Designing a minibinder against a helix-hairpin-helix domain

The site on this target poses a mixed chemical problem: lysine and arginine side chains stand beside aromatic rings, small hydrophobic residues and a loop with exposed backbone. A binder must cover the nonpolar patches without leaving nearby polar groups stripped of water and unpaired. The target is a helix-hairpin-helix DNA-binding motif class 1 domain-containing protein from Chloroflexota, possibly represented here by a single domain.

Target sequence: MKNDGIIKVFQDIADLLELKGENPYKIRAYHNVVHAIKHLPVEVEQLVAEDRLKEVPGVGEAITKKLTELVTTGRLNYYEKLKAEFPEGVTALLDIPGVGPRTAMLLVTGLGIKSIDELETVIVGGKLAGLPHVGDKTAENILHHIKAMRSRQGLVSEWQG

The starting design is a minibinder of 70 residues: SEIARLRDAALAELERVGKEATARLRAERAAQGVPEEDDEEAEDLAFFFAVLNYDLSMFFRELLERERRQ

Computed backbone of the complex, before any changes:
Amino acid sequence: MKNDGIIKVFQDIADLLELKGENPYKIRAYHNVVHAIKHLPVEVEQLVAEDRLKEVPGVGEAITKKLTELVTTGRLNYYEKLKAEFPEGVTALLDIPGVGPRTAMLLVTGLGIKSIDELETVIVGGKLAGLPHVGDKTAENILHHIKAMRSRQGLVSEWQG
Amino acid sequence: SEIARLRDAALAELERVGKEATARLRAERAAQGVPEEDDEEAEDLAFFFAVLNYDLSMFFRELLERERRQ
Repeated sequence: MKNDGIIKVFQDIADLLELKGENPYKIRAYHNVVHAIKHLPVEVEQLVAEDRLKEVPGVGEAITKKLTELVTTGRLNYYEKLKAEFPEGVTALLDIPGVGPRTAMLLVTGLGIKSIDELETVIVGGKLAGLPHVGDKTAENILHHIKAMRSRQGLVSEWQG
Repeated sequence: SEIARLRDAALAELERVGKEATARLRAERAAQGVPEEDDEEAEDLAFFFAVLNYDLSMFFRELLERERRQ
């Protein structure tokens, strides 16, 4: 698994733990790992293979076990169990800049949204008005970020292709 | 430099203390019949030490950068 995938998993863990009201040190630990990985000059997979995770600031025993499992198996059981405690779609909406864990939860539970495509459709159709604390400016910002994110995805897909 | 030596010593000691504290707590929880995968107290302690490691690493990184500029 490449660093971008690892970052997504650990960022989602931090966001979901925040929704649960978990221990702040635990939440900070996951944020710190995301920050450290974003600044790595190499893939985490390489550090695991070389037994060099101890060189990464903030990576202790618990994080080492999770990174090793994720890299060697492509799955993290802790993440899958944590994600299963939440409605389908929450982690997909977290990909949108400006959509935090509480907003993602509100959108899914209030409107039954399960994907970014469904959210875009609802915003274009003007149906966000049914949610408390979600105004037209918020909807416009979310739509802007969805479109910007898709422009970046198009460029990445062309390079990967 | 003296700051780099202090960093290495501090991080090594933090790692040693964290491993010993976590291992002791895990042993106590195991004696209470708590499986390792369910031992939230030992896991929380391990995360606390991971945060300290990050903060200490960033603190010494700043000190070493200031030393290099002088």

The binder faces the target with its second helix, where all the edits fall. All structures and outcomes are computed, by comparing predicted interfaces, and none is measured. Each round makes an edit to the working design, the best so far, and is judged against it.

1. With tyrosine in place of the binder's Phe48, predicted affinity is essentially unchanged. Either ring rests against the target's Tyr25, and the added hydroxyl finds no hydrogen-bond partner on the target. Elsewhere, a salt bridge from the binder's Glu36 to the target's Lys65 disappears, with no evident net cost. The working design keeps phenylalanine.

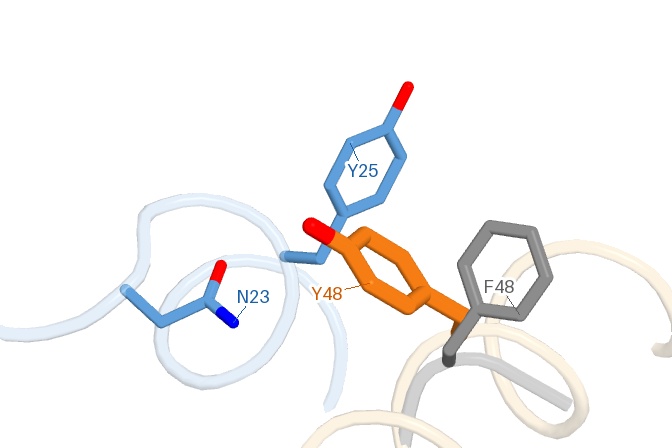
Tyrosine in place of Phe48 near the target's Asn23 and Tyr25, with the old side chain gray, the new one orange and target residues blue. Here and below, any dashes link polar atoms that lie close in one sampled model; some don't hold up in repeat predictions, and the text doesn't count them.

2. Asparagine in place of the binder's Asp44 is computed to be favorable. The aspartate only grazes the target's Asn23 and Lys26, whereas the asparagine settles against Asn23. The two are nearly the same size, so the gain probably comes from chemistry: a neutral amide costs less to withdraw from water than a carboxylate with no firm partner. This variant becomes the working design.

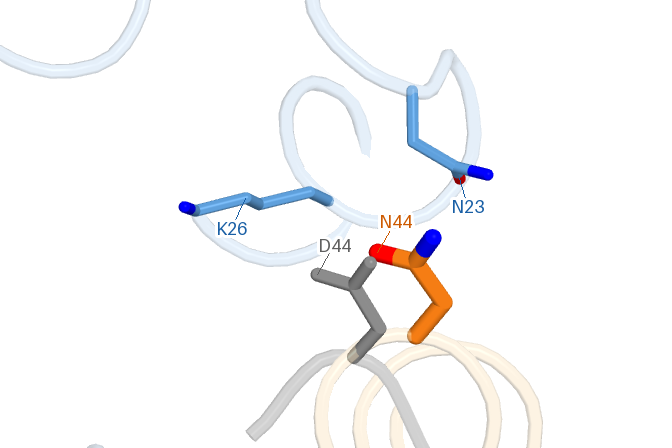
Asparagine in place of Asp44, with the target's Asn23 and Lys26.

3. Glutamine in place of the binder's Asp55 is predicted to destabilize the complex greatly. The aspartate forms a salt bridge with the target's Arg28, while the glutamine keeps no consistent contact. Unlike the carboxylate removed in round 2, this one has a charged partner, which likely explains why an amide serves so poorly here. Asp55 stays.

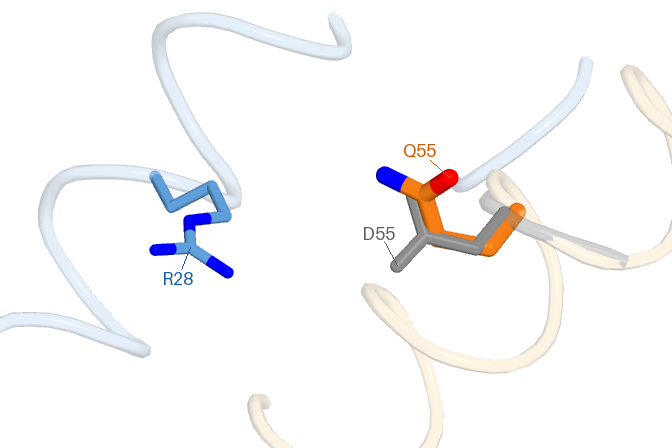
Glutamine in place of Asp55, with the target's Arg28.

4. Histidine in place of the binder's Ala50 is predicted to bind worse. Alanine just brushes the target's Gly58. Histidine lies against the target's Gly58, Val59, Gly60, Ala62 and Ile63 and hydrogen-bonds to the backbone of Gly60 and Ile63, while the binder's Asn53 also comes to rest on Gly58. These added contacts do not explain the loss, though crowding or the cost of burying a polar ring might. The edit is dropped.

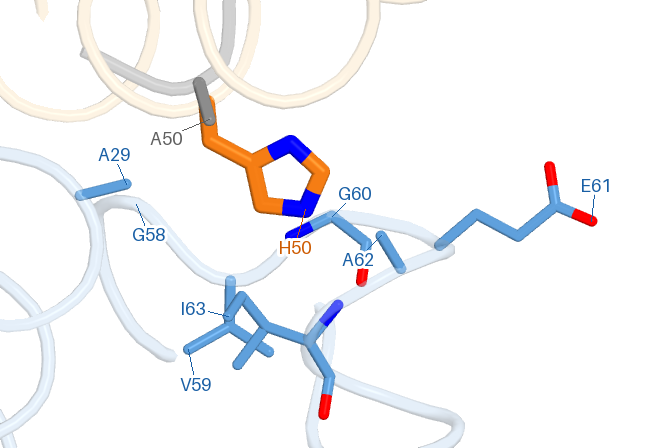
Histidine in place of Ala50, with the target's Ala29 and the stretch from Gly58 to Ile63.

5. With isoleucine in place of the binder's Val51, predicted affinity falls. Both side chains sit against the target's Tyr25, Arg28 and Ala29, so the extra carbon reaches no new partner and may overfill a space that valine already suits. A salt bridge appears between the binder's Arg26 and the target's Glu61, but does not offset the loss. Valine is retained.

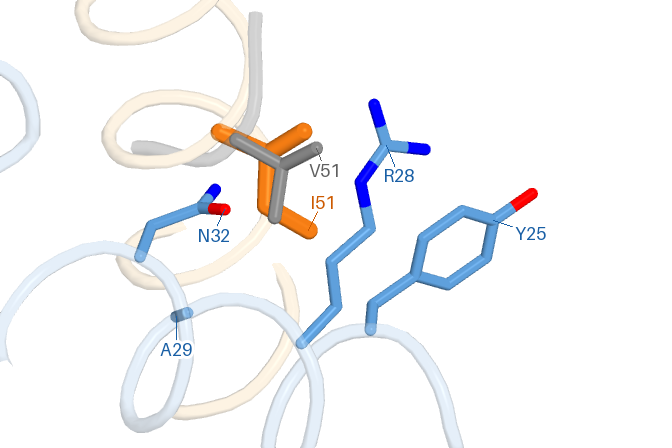
Isoleucine in place of Val51, with the target's Tyr25, Arg28, Ala29 and Asn32.

6. Alanine in place of the binder's Ser57 is computed to be roughly neutral. Serine lies against the target's Pro57, which alanine only skims. Since the serine makes no hydrogen bond to the target, its hydroxyl seems to contribute little. The working design is unchanged.

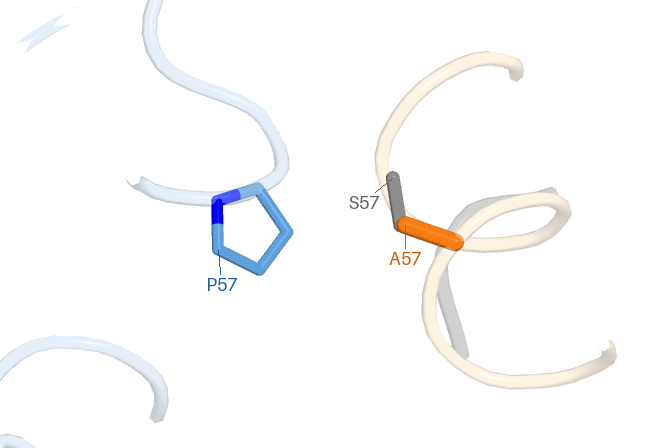
Alanine in place of Ser57, with the target's Pro57.

7. Tyrosine in place of the binder's Glu43 is expected to give a much weaker binder. Glutamate forms a salt bridge with the target's Lys26, and with tyrosine the binder can no longer be placed reliably on the target. The lost charge, the bulky ring or both could be responsible. Glu43 is kept.

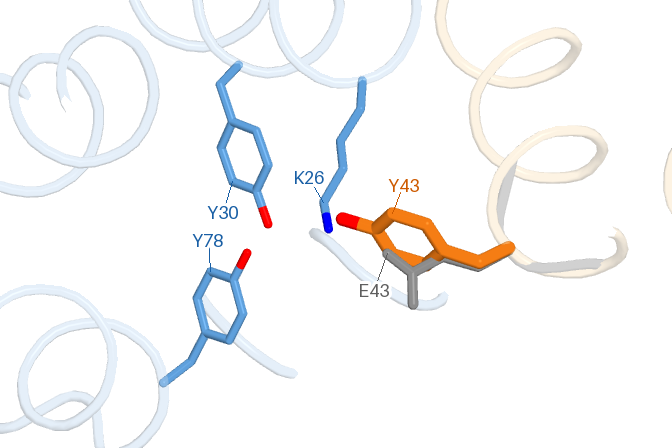
Tyrosine in place of Glu43, laid onto the earlier design's pose, with the target's Lys26, Tyr30 and Tyr78.

8. With methionine in place of the binder's Tyr54, predicted affinity falls sharply. Tyrosine rests on the target's Asn32, Pro57 and Gly58 and hydrogen-bonds to His35, whereas the methionine variant has no dependable binding geometry. A flexible thioether presumably replaces neither the flat ring nor its polar tip. The edit is discarded.

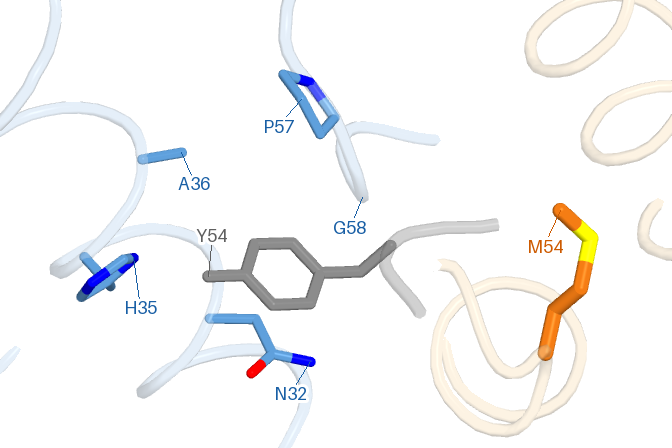
Methionine in place of Tyr54, laid onto the earlier design's pose, with the target's Asn32, His35, Ala36, Pro57 and Gly58.

9. Methionine in place of the binder's Glu40 is computed to be highly unfavorable. The glutamate has no lasting contact with the target, yet without it the arrangement of the complex becomes uncertain. Contacts cannot account for this, although an effect on the binder's helix or on longer-range electrostatics is possible. Glu40 remains.

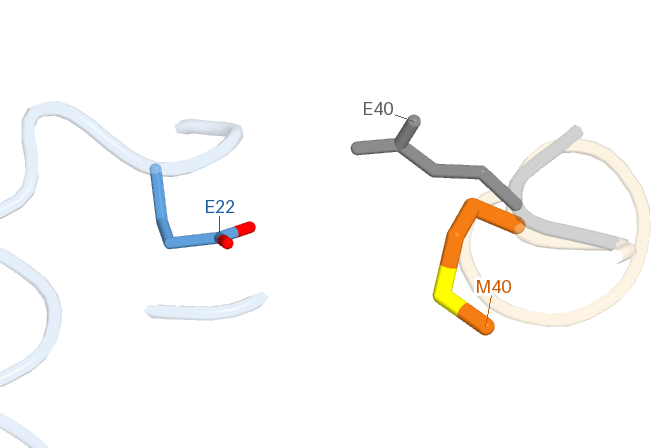
Methionine in place of Glu40, laid onto the earlier design's pose, with the target's Glu22.

10. Histidine in place of the binder's Tyr54 is predicted to bind far worse. The smaller ring still meets the target's Asn32 and Pro57, but loses the contact with Gly58 and the hydrogen bond to His35. A polar aromatic ring is apparently insufficient without tyrosine's reach. The working design keeps tyrosine.

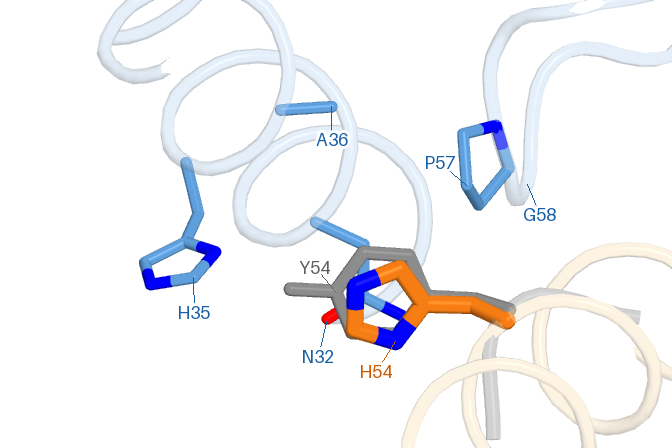
Histidine in place of Tyr54, with the target's Asn32, His35, Ala36, Pro57 and Gly58.

11. Lysine in place of the binder's Asn44 is predicted to destabilize the complex severely. Asparagine lies against the target's Asn23, while the lysine variant finds no well-defined position on the target. Repulsion from the target's nearby Lys26 is a plausible cause, as is the cost of burying an unpaired charge. Asn44 stays.

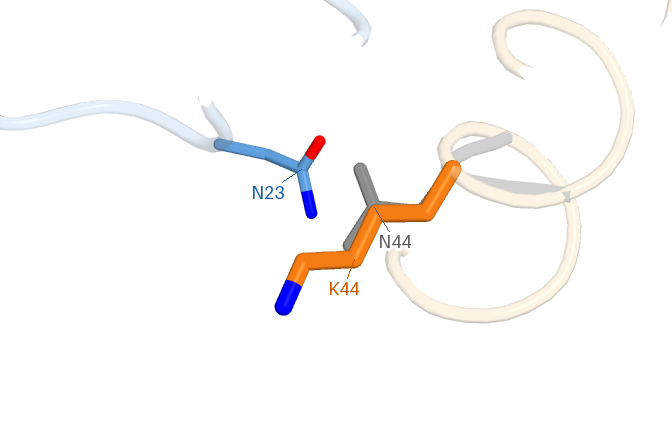
Lysine in place of Asn44, laid onto the earlier design's pose, with the target's Asn23.

12. With serine in place of the binder's Glu43, predicted affinity drops steeply. Serine cannot form the salt bridge to the target's Lys26, and the modelled docking is again unreliable. Because a small side chain fares as poorly as the large one in round 7, the missing carboxylate is a likelier explanation than bulk. The edit is set aside.

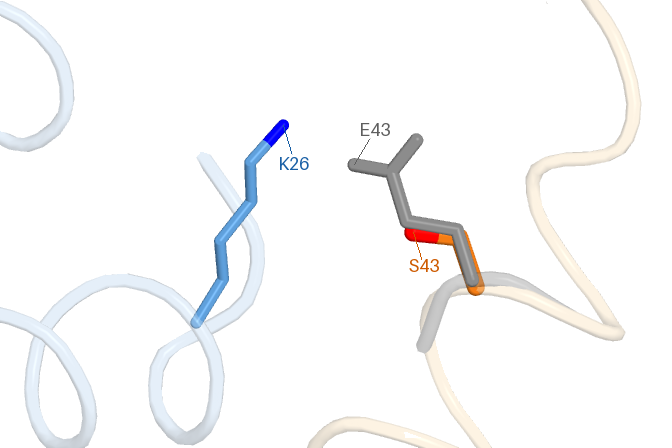
Serine in place of Glu43, laid onto the earlier design's pose, with the target's Lys26.

13. Leucine in place of the binder's Tyr54 is expected to yield a far weaker binder. Branched and nonpolar, leucine cannot reproduce the hydrogen bond to the target's His35, and no trustworthy complex emerges. As with methionine, hydrophobic bulk alone seems inadequate. Tyrosine is retained.

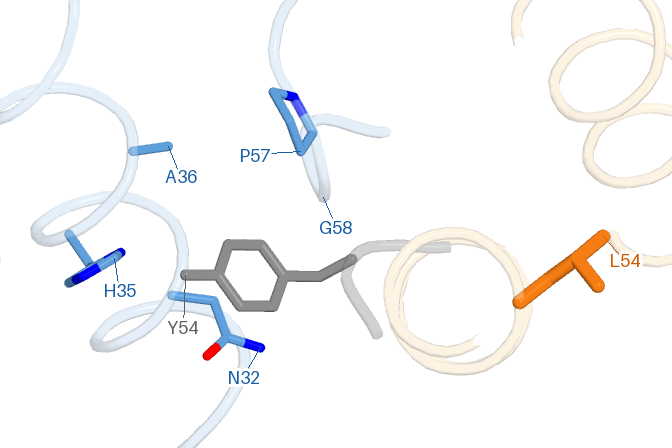
Leucine in place of Tyr54, laid onto the earlier design's pose, with the target's Asn32, His35, Ala36, Pro57 and Gly58.

14. Glutamine in place of the binder's Tyr54 is computed to be strongly unfavorable. The binder's placement becomes doubtful, so no new contacts can be assigned. An amide can form hydrogen bonds, but it probably lacks the reach to the target's His35 and the broad face that covers Pro57 and Gly58. The edit is not carried forward.

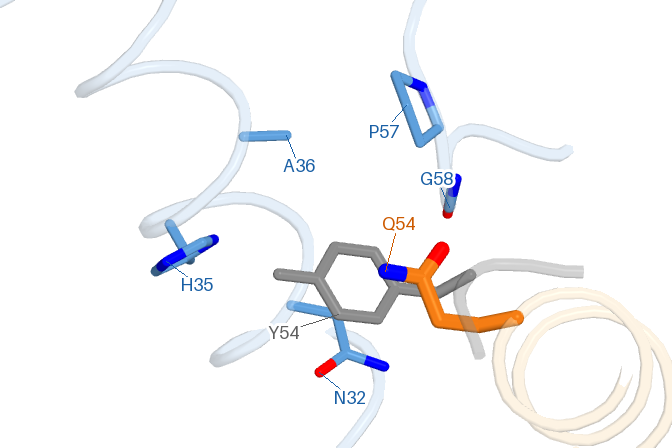
Glutamine in place of Tyr54, with the target's Asn32, His35, Ala36, Pro57 and Gly58.

15. With phenylalanine in place of the binder's Tyr54, the design is predicted to bind much worse. This edit removes only the hydroxyl, yet it too leaves the complex without a reliable structure. It is the most direct evidence that the hydrogen bond to the target's His35 matters, a bond seen with none of the replacements. Tyr54 stays.

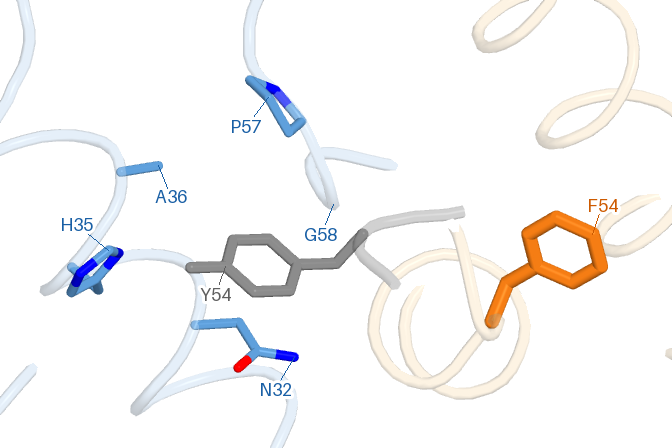
Phenylalanine in place of Tyr54, laid onto the earlier design's pose, with the target's Asn32, His35, Ala36, Pro57 and Gly58.

16. With glutamine in place of the binder's Asn44, predicted affinity rises. Glutamine preserves the contact with the target's Asn23 and adds a hydrogen bond to it. The extra methylene likely brings the amide within bonding distance, without the charge that aspartate or lysine carries. This variant becomes the working design.

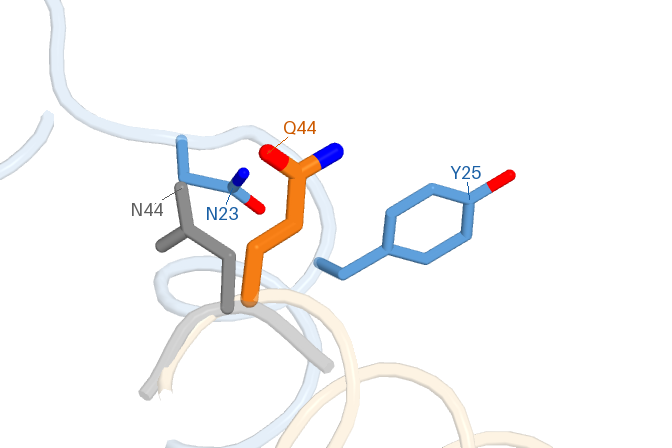
Glutamine in place of Asn44, with the target's Asn23 and Tyr25.

The best design overall differs from the start only by glutamine in place of Asp44. It is expected to be a stronger binder than the starting design, and its interface is predicted with confidence.

Final sequence: SEIARLRDAALAELERVGKEATARLRAERAAQGVPEEDDEEAEQLAFFFAVLNYDLSMFFRELLERERRQ

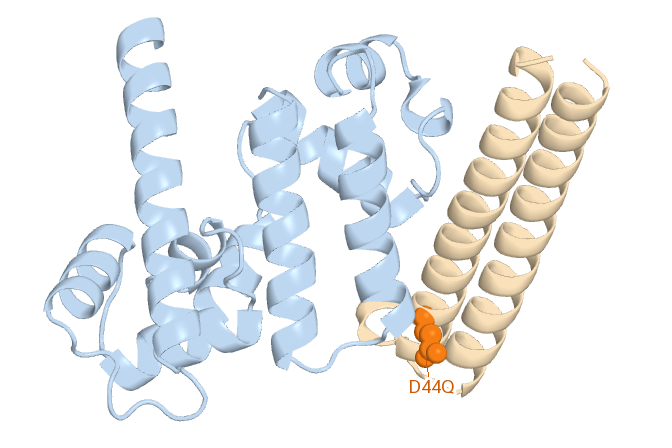
The whole final complex, with the target pale blue, the binder pale orange and the side chain that differs from the start as orange spheres.

For this target, the predictions favor a helix with closely matched polar groups around a hydrophobic center. They favor carboxylates at binder positions 43 and 55, facing the target's Lys26 and Arg28, and a neutral amide at 44, preferably glutamine, facing Asn23. At binder position 54 they favor tyrosine, whose ring covers the target's Asn32, Pro57 and Gly58 while its hydroxyl reaches His35.

In the center, the binder's Val51 and Phe47 cover the target helix around Ala29, and the binder's Asn53 and Met58 meet the target's loop at Gly58 and Pro57, although of these only Val51 is tested. Binder position 48 tolerates phenylalanine or tyrosine, and 57 serine or alanine. The predictions argue against removing the paired carboxylates or the Tyr54 hydroxyl, placing a charge at 44, enlarging Ala50 to histidine or Val51 to isoleucine, and exchanging Glu40 for methionine, even though that glutamate has no steady partner on the target.